# Reading a nanobody interface on a four-helix bundle protein

The starting design was a nanobody (VHH) modelled against a four-helix bundle protein from Bacteroidota.

Target sequence: MEKIEFIKQFKNRTKKLSVDIILMYNTLKKTEATKVIGYQIIKSATSTAANYRASCISRSKKEFYSKISITVEEADETVFWLEILRDSELASRKIIDPLLKEAEEIVKVVSKARKNTSFD

Starting nanobody: DVQLVESGGGLVQAGGSLRLSCAASGFIDDFYGMYWGRQAPGKGREWVSFIWELYAYTAYASSVKGRFTISRDNAKNTLYLQMNNLKPEDTALYYCAKSFGVIFDEIDSWGQGTQVTVSS

A model of the two together, with the target as the first chain:
Amino acid sequence: MEKIEFIKQFKNRTKKLSVDIILMYNTLKKTEATKVIGYQIIKSATSTAANYRASCISRSKKEFYSKISITVEEADETVFWLEILRDSELASRKIIDPLLKEAEEIVKVVSKARKNTSFD
Amino acid sequence: DVQLVESGGGLVQAGGSLRLSCAASGFIDDFYGMYWGRQAPGKGREWVSFIWELYAYTAYASSVKGRFTISRDNAKNTLYLQMNNLKPEDTALYYCAKSFGVIFDEIDSWGQGTQVTVSS
Repeated sequence: MEKIEFIKQFKNRTKKLSVDIILMYNTLKKTEATKVIGYQIIKSATSTAANYRASCISRSKKEFYSKISITVEEADETVFWLEILRDSELASRKIIDPLLKEAEEIVKVVSKARKNTSFD
Repeated sequence: DVQLVESGGGLVQAGGSLRLSCAASGFIDDFYGMYWGRQAPGKGREWVSFIWELYAYTAYASSVKGRFTISRDNAKNTLYLQMNNLKPEDTALYYCAKSFGVIFDEIDSWGQGTQVTVSS
């Protein structure tokens, strides 16, 4: 698979995580705690996907580095909010653990890309 | 610009193995992907394998998957293609290329190539 196919698959992966998180949130009992966390995690997850897509249309290494850095931060924040839901028991581990595993994998991939971007 | 020189081709019987090398005259930036391609007599150029260190990603054409392995030695500025279980259909001029686009799949130029001939 070439470069374009990798990008297409990873765009879809980040988008899928965002959708799965929204669907998970729809299953939660709505309290002030779950509403606050839900706002934050949906924002960070959708921002992860959006900024990754933006990195994919970058016109320079500097622009790519800027967008991928935001992607890393938002993906890591998504991991954090999933951990909060799990540790507060506001969502079941059965629902959260697959999402957390996927979010952590996304962080690894985009962190590696950021680390491997060097400037001339 | 970085110059690419392929070597390691030759005549080999079906079922045999060869290791191709692509020596670069200087540093190959992890940000850009590297390709192996081939051109059989009377046929168009086709991609064979791709490595993209930015994402620690490799890909193979379906015709070579499981038989060929792409790798890179950054200390030696060299790209490799390990070819196992060679078939007469693998007979071609093999060349490497560096992707020069920031994100999209663009090829700067191909090397001069190294001939691989697989006898039945």

Residues are numbered sequentially along each chain, not by an antibody scheme. All three binding loops met the target. CDR1 reached the target's Lys61 and Phe64, while CDR2 lay across a largely nonpolar helical surface including Phe6, Ile7, Val109 and Ala113. CDR3 gathered around the target's Lys3, holding it with hydrogen bonds.

All structures and outcomes here were computed, with a predicted interface score standing in for any experiment. Each round mutated the nanobody and was judged against the running best, initially the starting design.

## Round 1: Asp29→Tyr

Asp29 in CDR1 formed a salt bridge with the target's Lys61. With tyrosine there, the design ranked far lower. It could not be placed reliably on the target, but the likely cost was the lost charge pairing, which a neutral ring cannot supply.

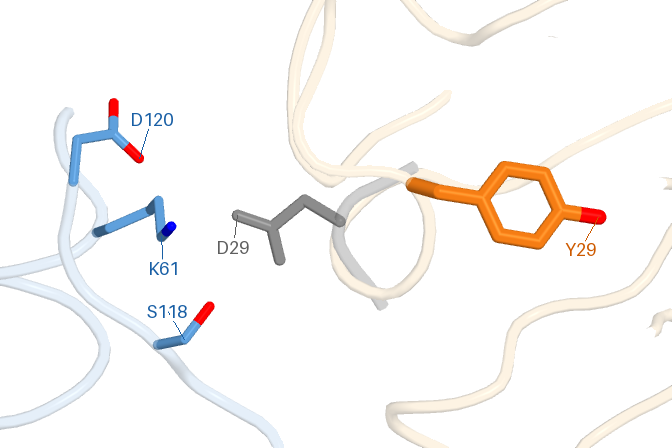
Asp29→Tyr overlaid on the earlier pose, with the old side chain gray, the new one orange, and target Lys61, Ser118 and Asp120 blue. Here and below, any dashes link polar atoms that lie close in one sampled model; only those that persist from model to model count as bonds in the text.

## Round 2: Asp29→Ile and Ser99→Glu

Asp29 paired with target Lys61, and Ser99 in CDR3 hydrogen-bonded to target Lys3. The double mutant was a much poorer predicted binder. Its contacts were uncertain. Isoleucine cannot form the salt bridge, and glutamate may have been too long for serine's place, so either could have been responsible.

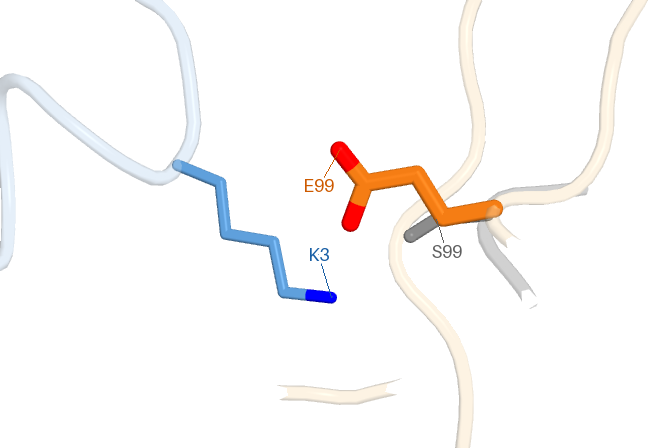
Ser99→Glu overlaid on the earlier pose beside target Lys3.

## Round 3: Leu54→Gly and Ile103→Gly

Leu54 in CDR2 nestled against target Phe64, Ala113 and Asn116, while Ile103 in CDR3 touched target Cys56. Together the mutations were predicted to destabilize the complex severely, and no trustworthy arrangement emerged. Glycine removes nonpolar surface and loosens the backbone, plausibly a cost in either loop.

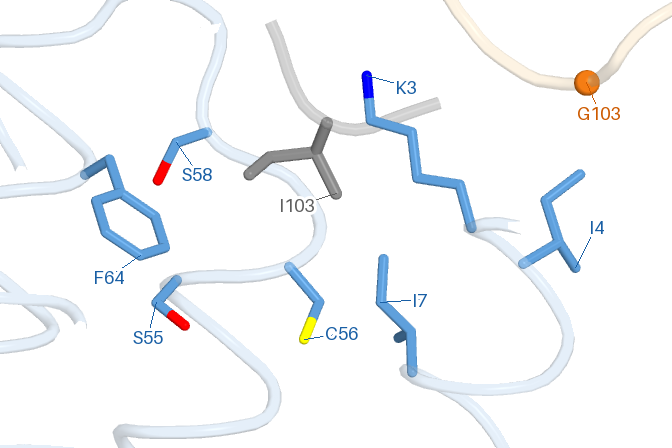
Ile103→Gly on the earlier pose, near target Ser55, Cys56 and Ser58.

## Round 4: Phe31→Gln

Phe31 in CDR1 rested against the target's Lys61, Phe64 and Thr117. Glutamine was predicted to impair binding greatly. The new geometry was unresolved, but a flexible amide probably substituted poorly for a ring lying against another aromatic ring.

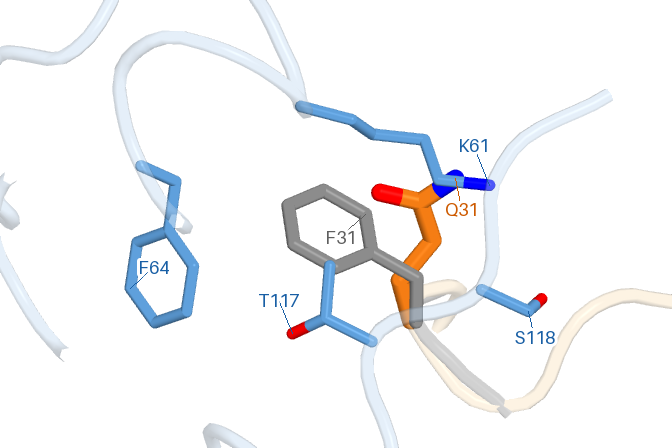
Phe31→Gln superimposed on the earlier pose, with target Lys61, Phe64 and Thr117.

## Round 5: Phe50→Val

Phe50 in CDR2 contacted target Glu2 and Lys3. The valine variant was far inferior by the score and lacked a dependable placement. Even charged residues have methylene groups that a ring can cover, and valine was probably too short to reach them.

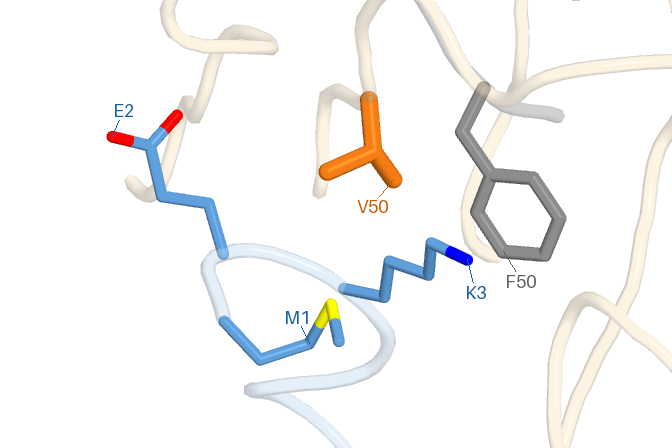
Phe50→Val with target Met1, Glu2 and Lys3.

## Round 6: Thr58→Arg and Ile103→Glu

Thr58 in CDR2 had no consistent target partner, whereas Ile103 leaned on target Cys56. This pair ranked lower, with its binding mode unclear. Putting a charge at a nonpolar contact may have hurt, although the arginine's share could not be separated.

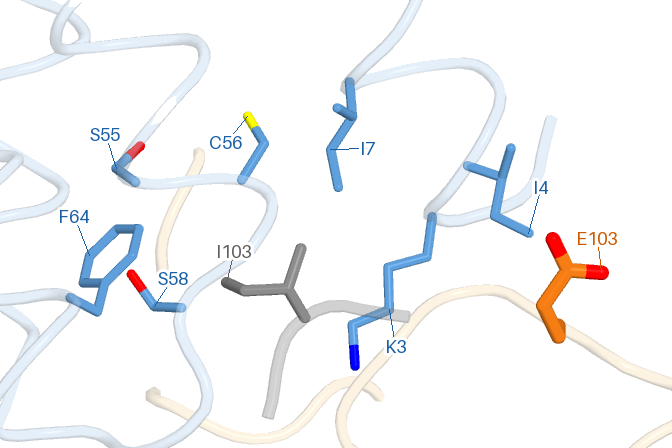
Ile103→Glu on the earlier pose, near target Cys56, Ser58 and Phe64.

## Round 7: Tyr55→Phe

Tyr55 in CDR2 sat among target Phe6, Val109 and Ala113 and hydrogen-bonded to target Tyr52. Phenylalanine made a poorer predicted binder, whose contacts could not be assigned. Since only the hydroxyl was removed, its hydrogen bond probably added something beyond the ring's packing.

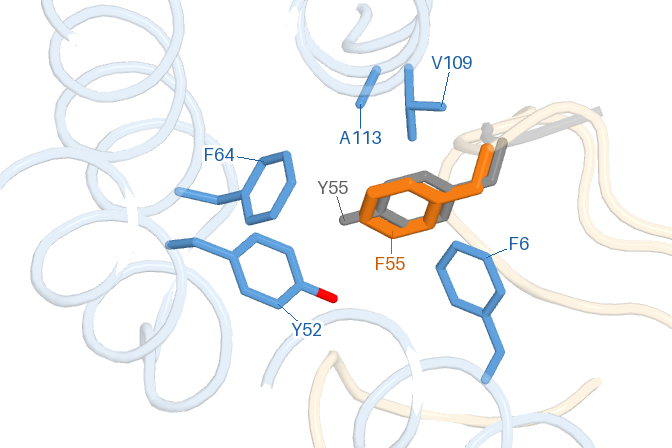
Tyr55→Phe among target Phe6, Tyr52, Val109 and Ala113.

## Round 8: Trp52→Ser

Trp52 in CDR2 covered the target's Lys3 and Ile7. Serine left the design ranked far below the running best. No reliable structure resulted, but exchanging a broad indole for a small polar group would be expected to leave a hollow in the interface.

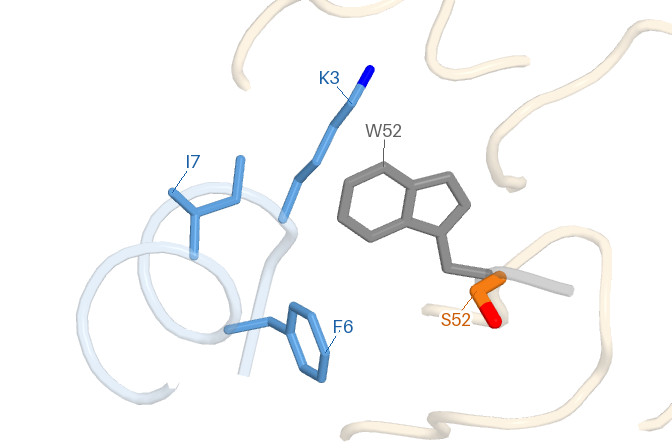
Trp52→Ser overlaid on the earlier pose, with target Lys3, Phe6 and Ile7.

## Round 9: Ile103→Asp

Ile103, the neighbor of target Cys56, was now mutated alone. Aspartate was predicted to impair binding. Although its position was uncertain, the result agreed with round 6 in suggesting that this site preferred a nonpolar side chain to an acid.

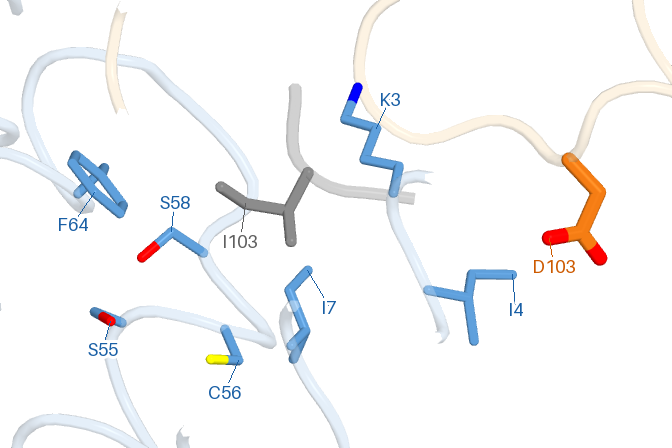
Ile103→Asp on the earlier pose, near target Ile7, Cys56 and Phe64.

## Round 10: Leu54→Trp

Besides touching target Phe64 and Ala113, Leu54 hydrogen-bonded through its backbone to target Asn116. By the score, tryptophan was greatly inferior, and the complex was poorly defined. The space seemed to require a particular size and shape as well as hydrophobicity.

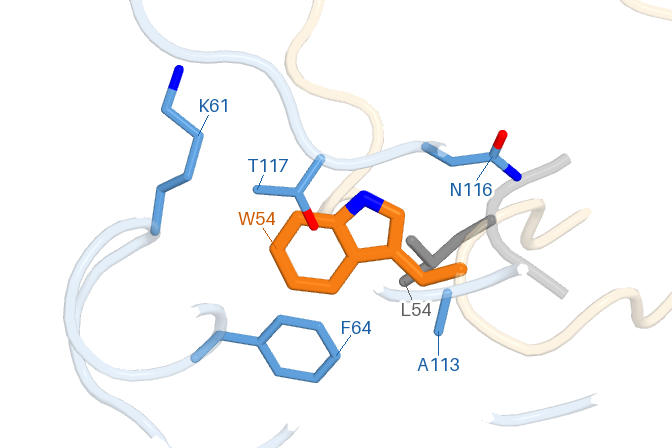
Leu54→Trp with target Phe64, Ala113 and Asn116.

## Round 11: Phe104→Asp

Phe104 in CDR3 engaged the target only through a backbone hydrogen bond to Lys3. The aspartate variant ranked higher and became the running best.

The backbone bond survived, binder Phe100 gained another to target Lys3, and binder Val102 settled against target Cys56. Replacing an unused ring may have helped the loop seat itself. The nearby target Arg59 might also have favored an acid, though no salt bridge appeared.

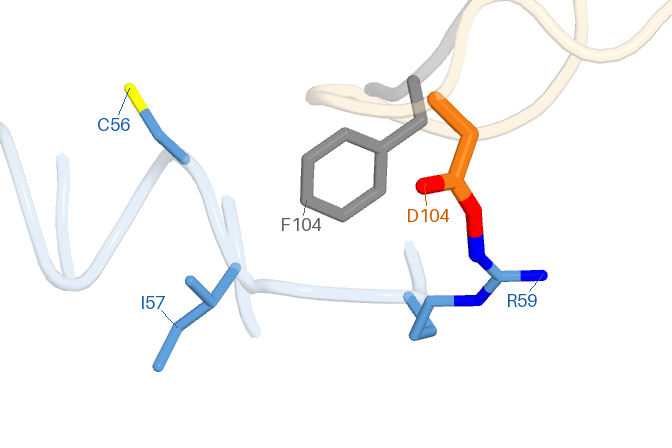
Phe104→Asp near target Cys56, Ile57 and Arg59.

## Round 12: Tyr57→Phe and Gly101→Ser

In the running best, CDR2's Tyr57 touched target Met1 and Phe6 and hydrogen-bonded to the Met1 backbone. The backbone of CDR3's Gly101 bonded to target Lys3. Changing both was predicted to destabilize the complex sharply, leaving no credible placement. The missing hydroxyl, crowding at the former glycine, or both could have explained it.

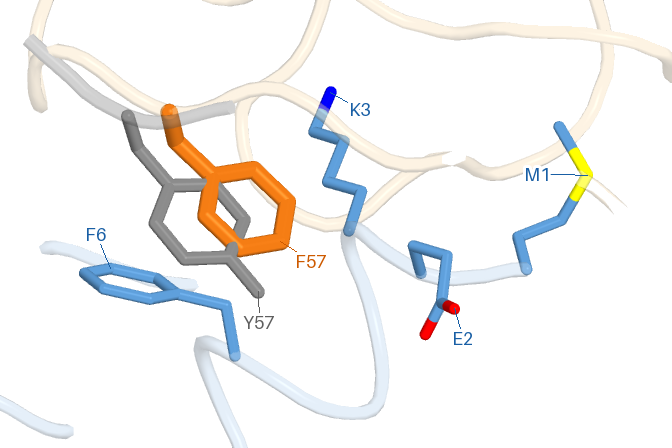
Tyr57→Phe with target Met1, Glu2, Lys3 and Phe6.

## Round 13: Tyr32→Asp and Ala56→Asp

Tyr32 in CDR1 made no lasting target contact, and Ala56 in CDR2 lay against target Lys112. The pair was predicted to improve binding, and both were carried forward with Asp104.

Asp32 only grazed target Lys3, while Asp56 kept the Lys112 contact and added a hydrogen bond to target Asn116. Elsewhere, binder Tyr55 reached target Ile7 and CDR3 gained hydrogen bonds, though its Val102 left target Cys56. Acids near lysines plausibly helped, but neither mutation was tested alone.

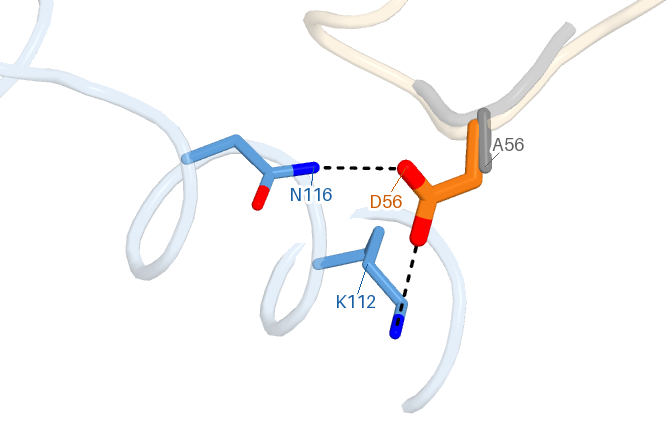
Ala56→Asp beside target Lys112 and Asn116.

## Round 14: Phe50→Tyr and Asp56→Ser

Phe50 lay over target Glu2 and Lys3, and Asp56 engaged target Lys112 and Asn116. The result was a far poorer predicted binder.

Both new residues kept the packing, but Ser56 lacked the bond to Asn116, and binder Phe31, Tyr35 and Tyr55 each lost a contact. Removing the acid or accommodating the tyrosine hydroxyl may have shifted the wider interface.

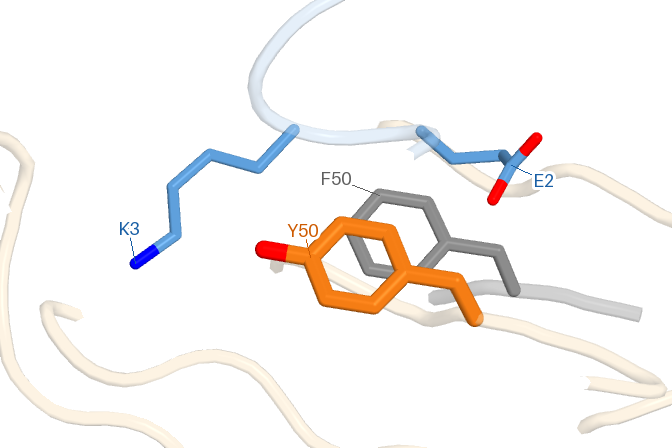
Phe50→Tyr beside target Glu2 and Lys3.

## Round 15: Leu54→Phe and Ala59→His

Within CDR2, Leu54 met target Phe64 and Ala113, and Ala59 now touched target Glu2. This variant ranked much lower, and its contacts were indeterminate. Crowding at position 54 would fit round 10, although the larger histidine could also have interfered.

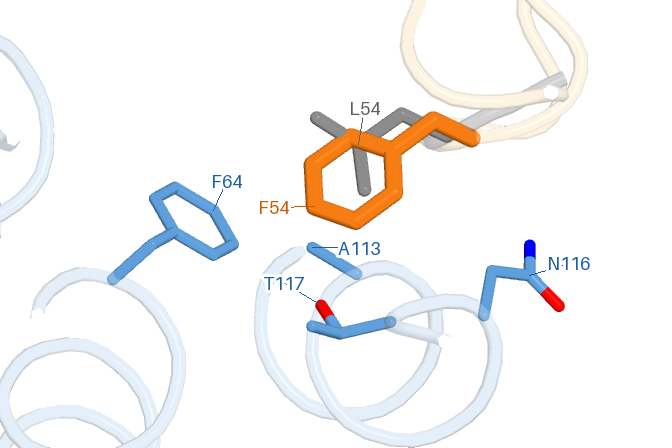
Leu54→Phe overlaid on the earlier pose, with target Phe64, Ala113 and Asn116.

## Round 16: Val102→Thr

Val102 in CDR3 lightly brushed target Lys3, Ile7, Ser55 and Cys56. Threonine ranked about level with the running best and was not kept. It contacted target Phe64, while binder Tyr35, Asp56 and Ser99 each lost a hydrogen bond, so gains and losses may have cancelled.

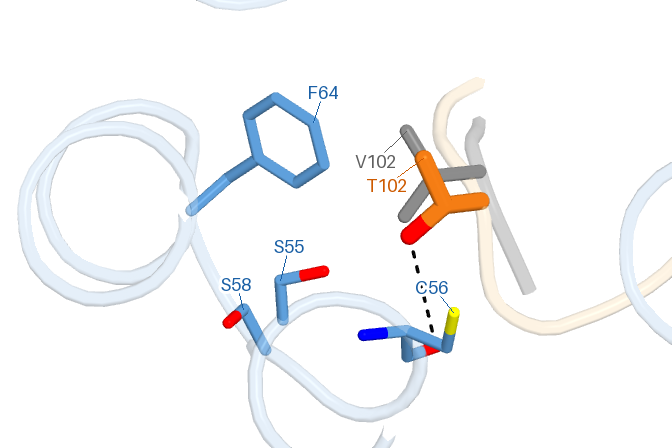
Val102→Thr among target Ser55, Cys56, Ser58 and Phe64.

## Round 17: Gly33→Ala

Gly33 in CDR1 made only glancing contact with target Lys3. Alanine gave a better predicted binder, which became the running best.

Its own contact remained marginal and did not explain the gain. Binder Phe31 traded target Thr117 for Ser60, binder Val102 and Ile103 gained target Cys56 and Ser58 respectively, and binder Asp105 lost a bond to target Glu2. Alanine's more restricted backbone may have steadied the loops.

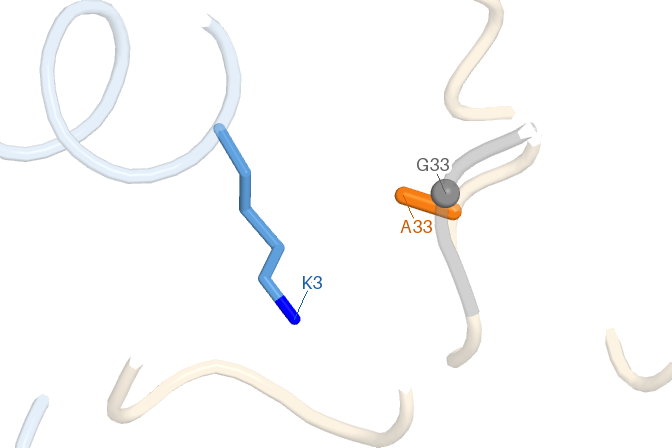
Gly33→Ala near target Lys3.

## Round 18: Gly101→Asp and Asp105→Tyr

In CDR3, Gly101 bonded through its backbone to target Lys3, while Asp105 lay against target Lys3 and Ile4 and hydrogen-bonded to their backbone. The combination was predicted to impair binding severely.

Asp101 retained its backbone bond, but Tyr105 kept only the packing, and binder Phe100 lost its bond to Lys3. CDR1 also shed contacts with target Ser60 and Lys61 while gaining others. A carboxylate suits the exposed backbone amides at the start of a helix, so losing Asp105 may have mattered, as may replacing the glycine.

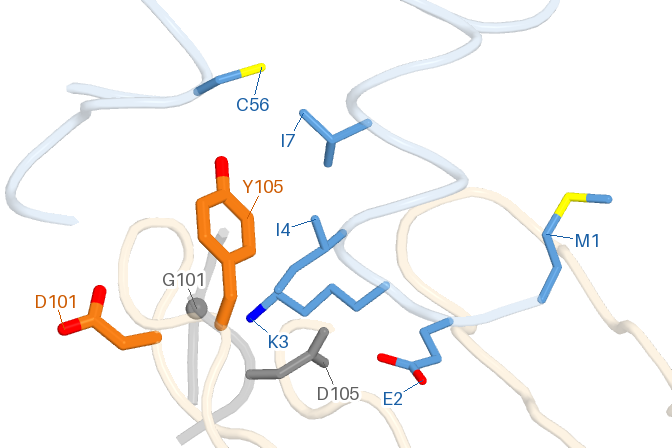
Asp105→Tyr and Gly101→Asp with target Glu2, Lys3, Ile4 and Cys56.

## The best design

The round 17 design was best overall and ranked far higher than the start, although its predicted interface was only moderately confident. It carried Tyr32→Asp, Gly33→Ala, Ala56→Asp and Phe104→Asp, and in its model Asp56 formed a salt bridge with target Lys112.

Final nanobody: DVQLVESGGGLVQAGGSLRLSCAASGFIDDFDAMYWGRQAPGKGREWVSFIWELYDYTAYASSVKGRFTISRDNAKNTLYLQMNNLKPEDTALYYCAKSFGVIDDEIDSWGQGTQVTVSS

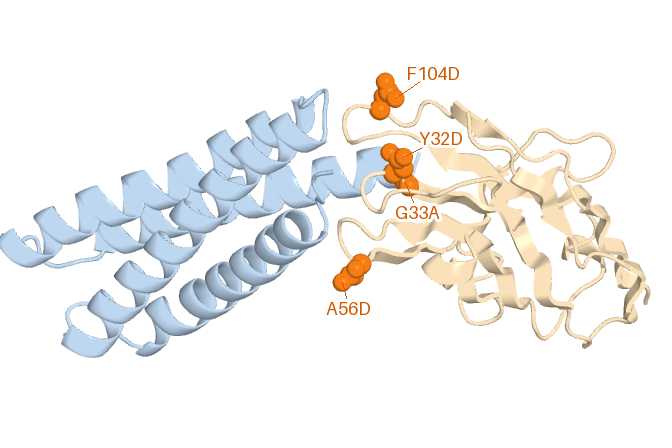
The final complex, with the target pale blue, the binder pale orange and side chains that differ from the start as orange spheres.

## What this target wants from a binder

The predictions favored a closely fitted nonpolar core: binder Phe31 and Leu54 against target Phe64, and the large rings of binder Phe50 and Trp52 over the target's first helix. Binder position 55 did better as tyrosine, whose hydroxyl could reach target Tyr52.

Around that core, they favored well-placed acids: binder Asp29 facing target Lys61, aspartate at binder position 104 and, on evidence from paired mutations only, Asp56 by target Lys112 and Asp105 at the backbone of target Lys3 and Ile4. Alanine was preferred to glycine at binder position 33, and every improved design preserved CDR3's hydrogen bonds to target Lys3.

The predictions argued against shrinking the binder's core aromatics, enlarging Leu54, removing the charge at 29 or placing an acid at 103. Larger residues at binder positions 99 and 101 also warrant caution, though they were tried only in pairs. Charge was favored site by site: the same aspartate that raised the ranking at position 104 lowered it one residue earlier.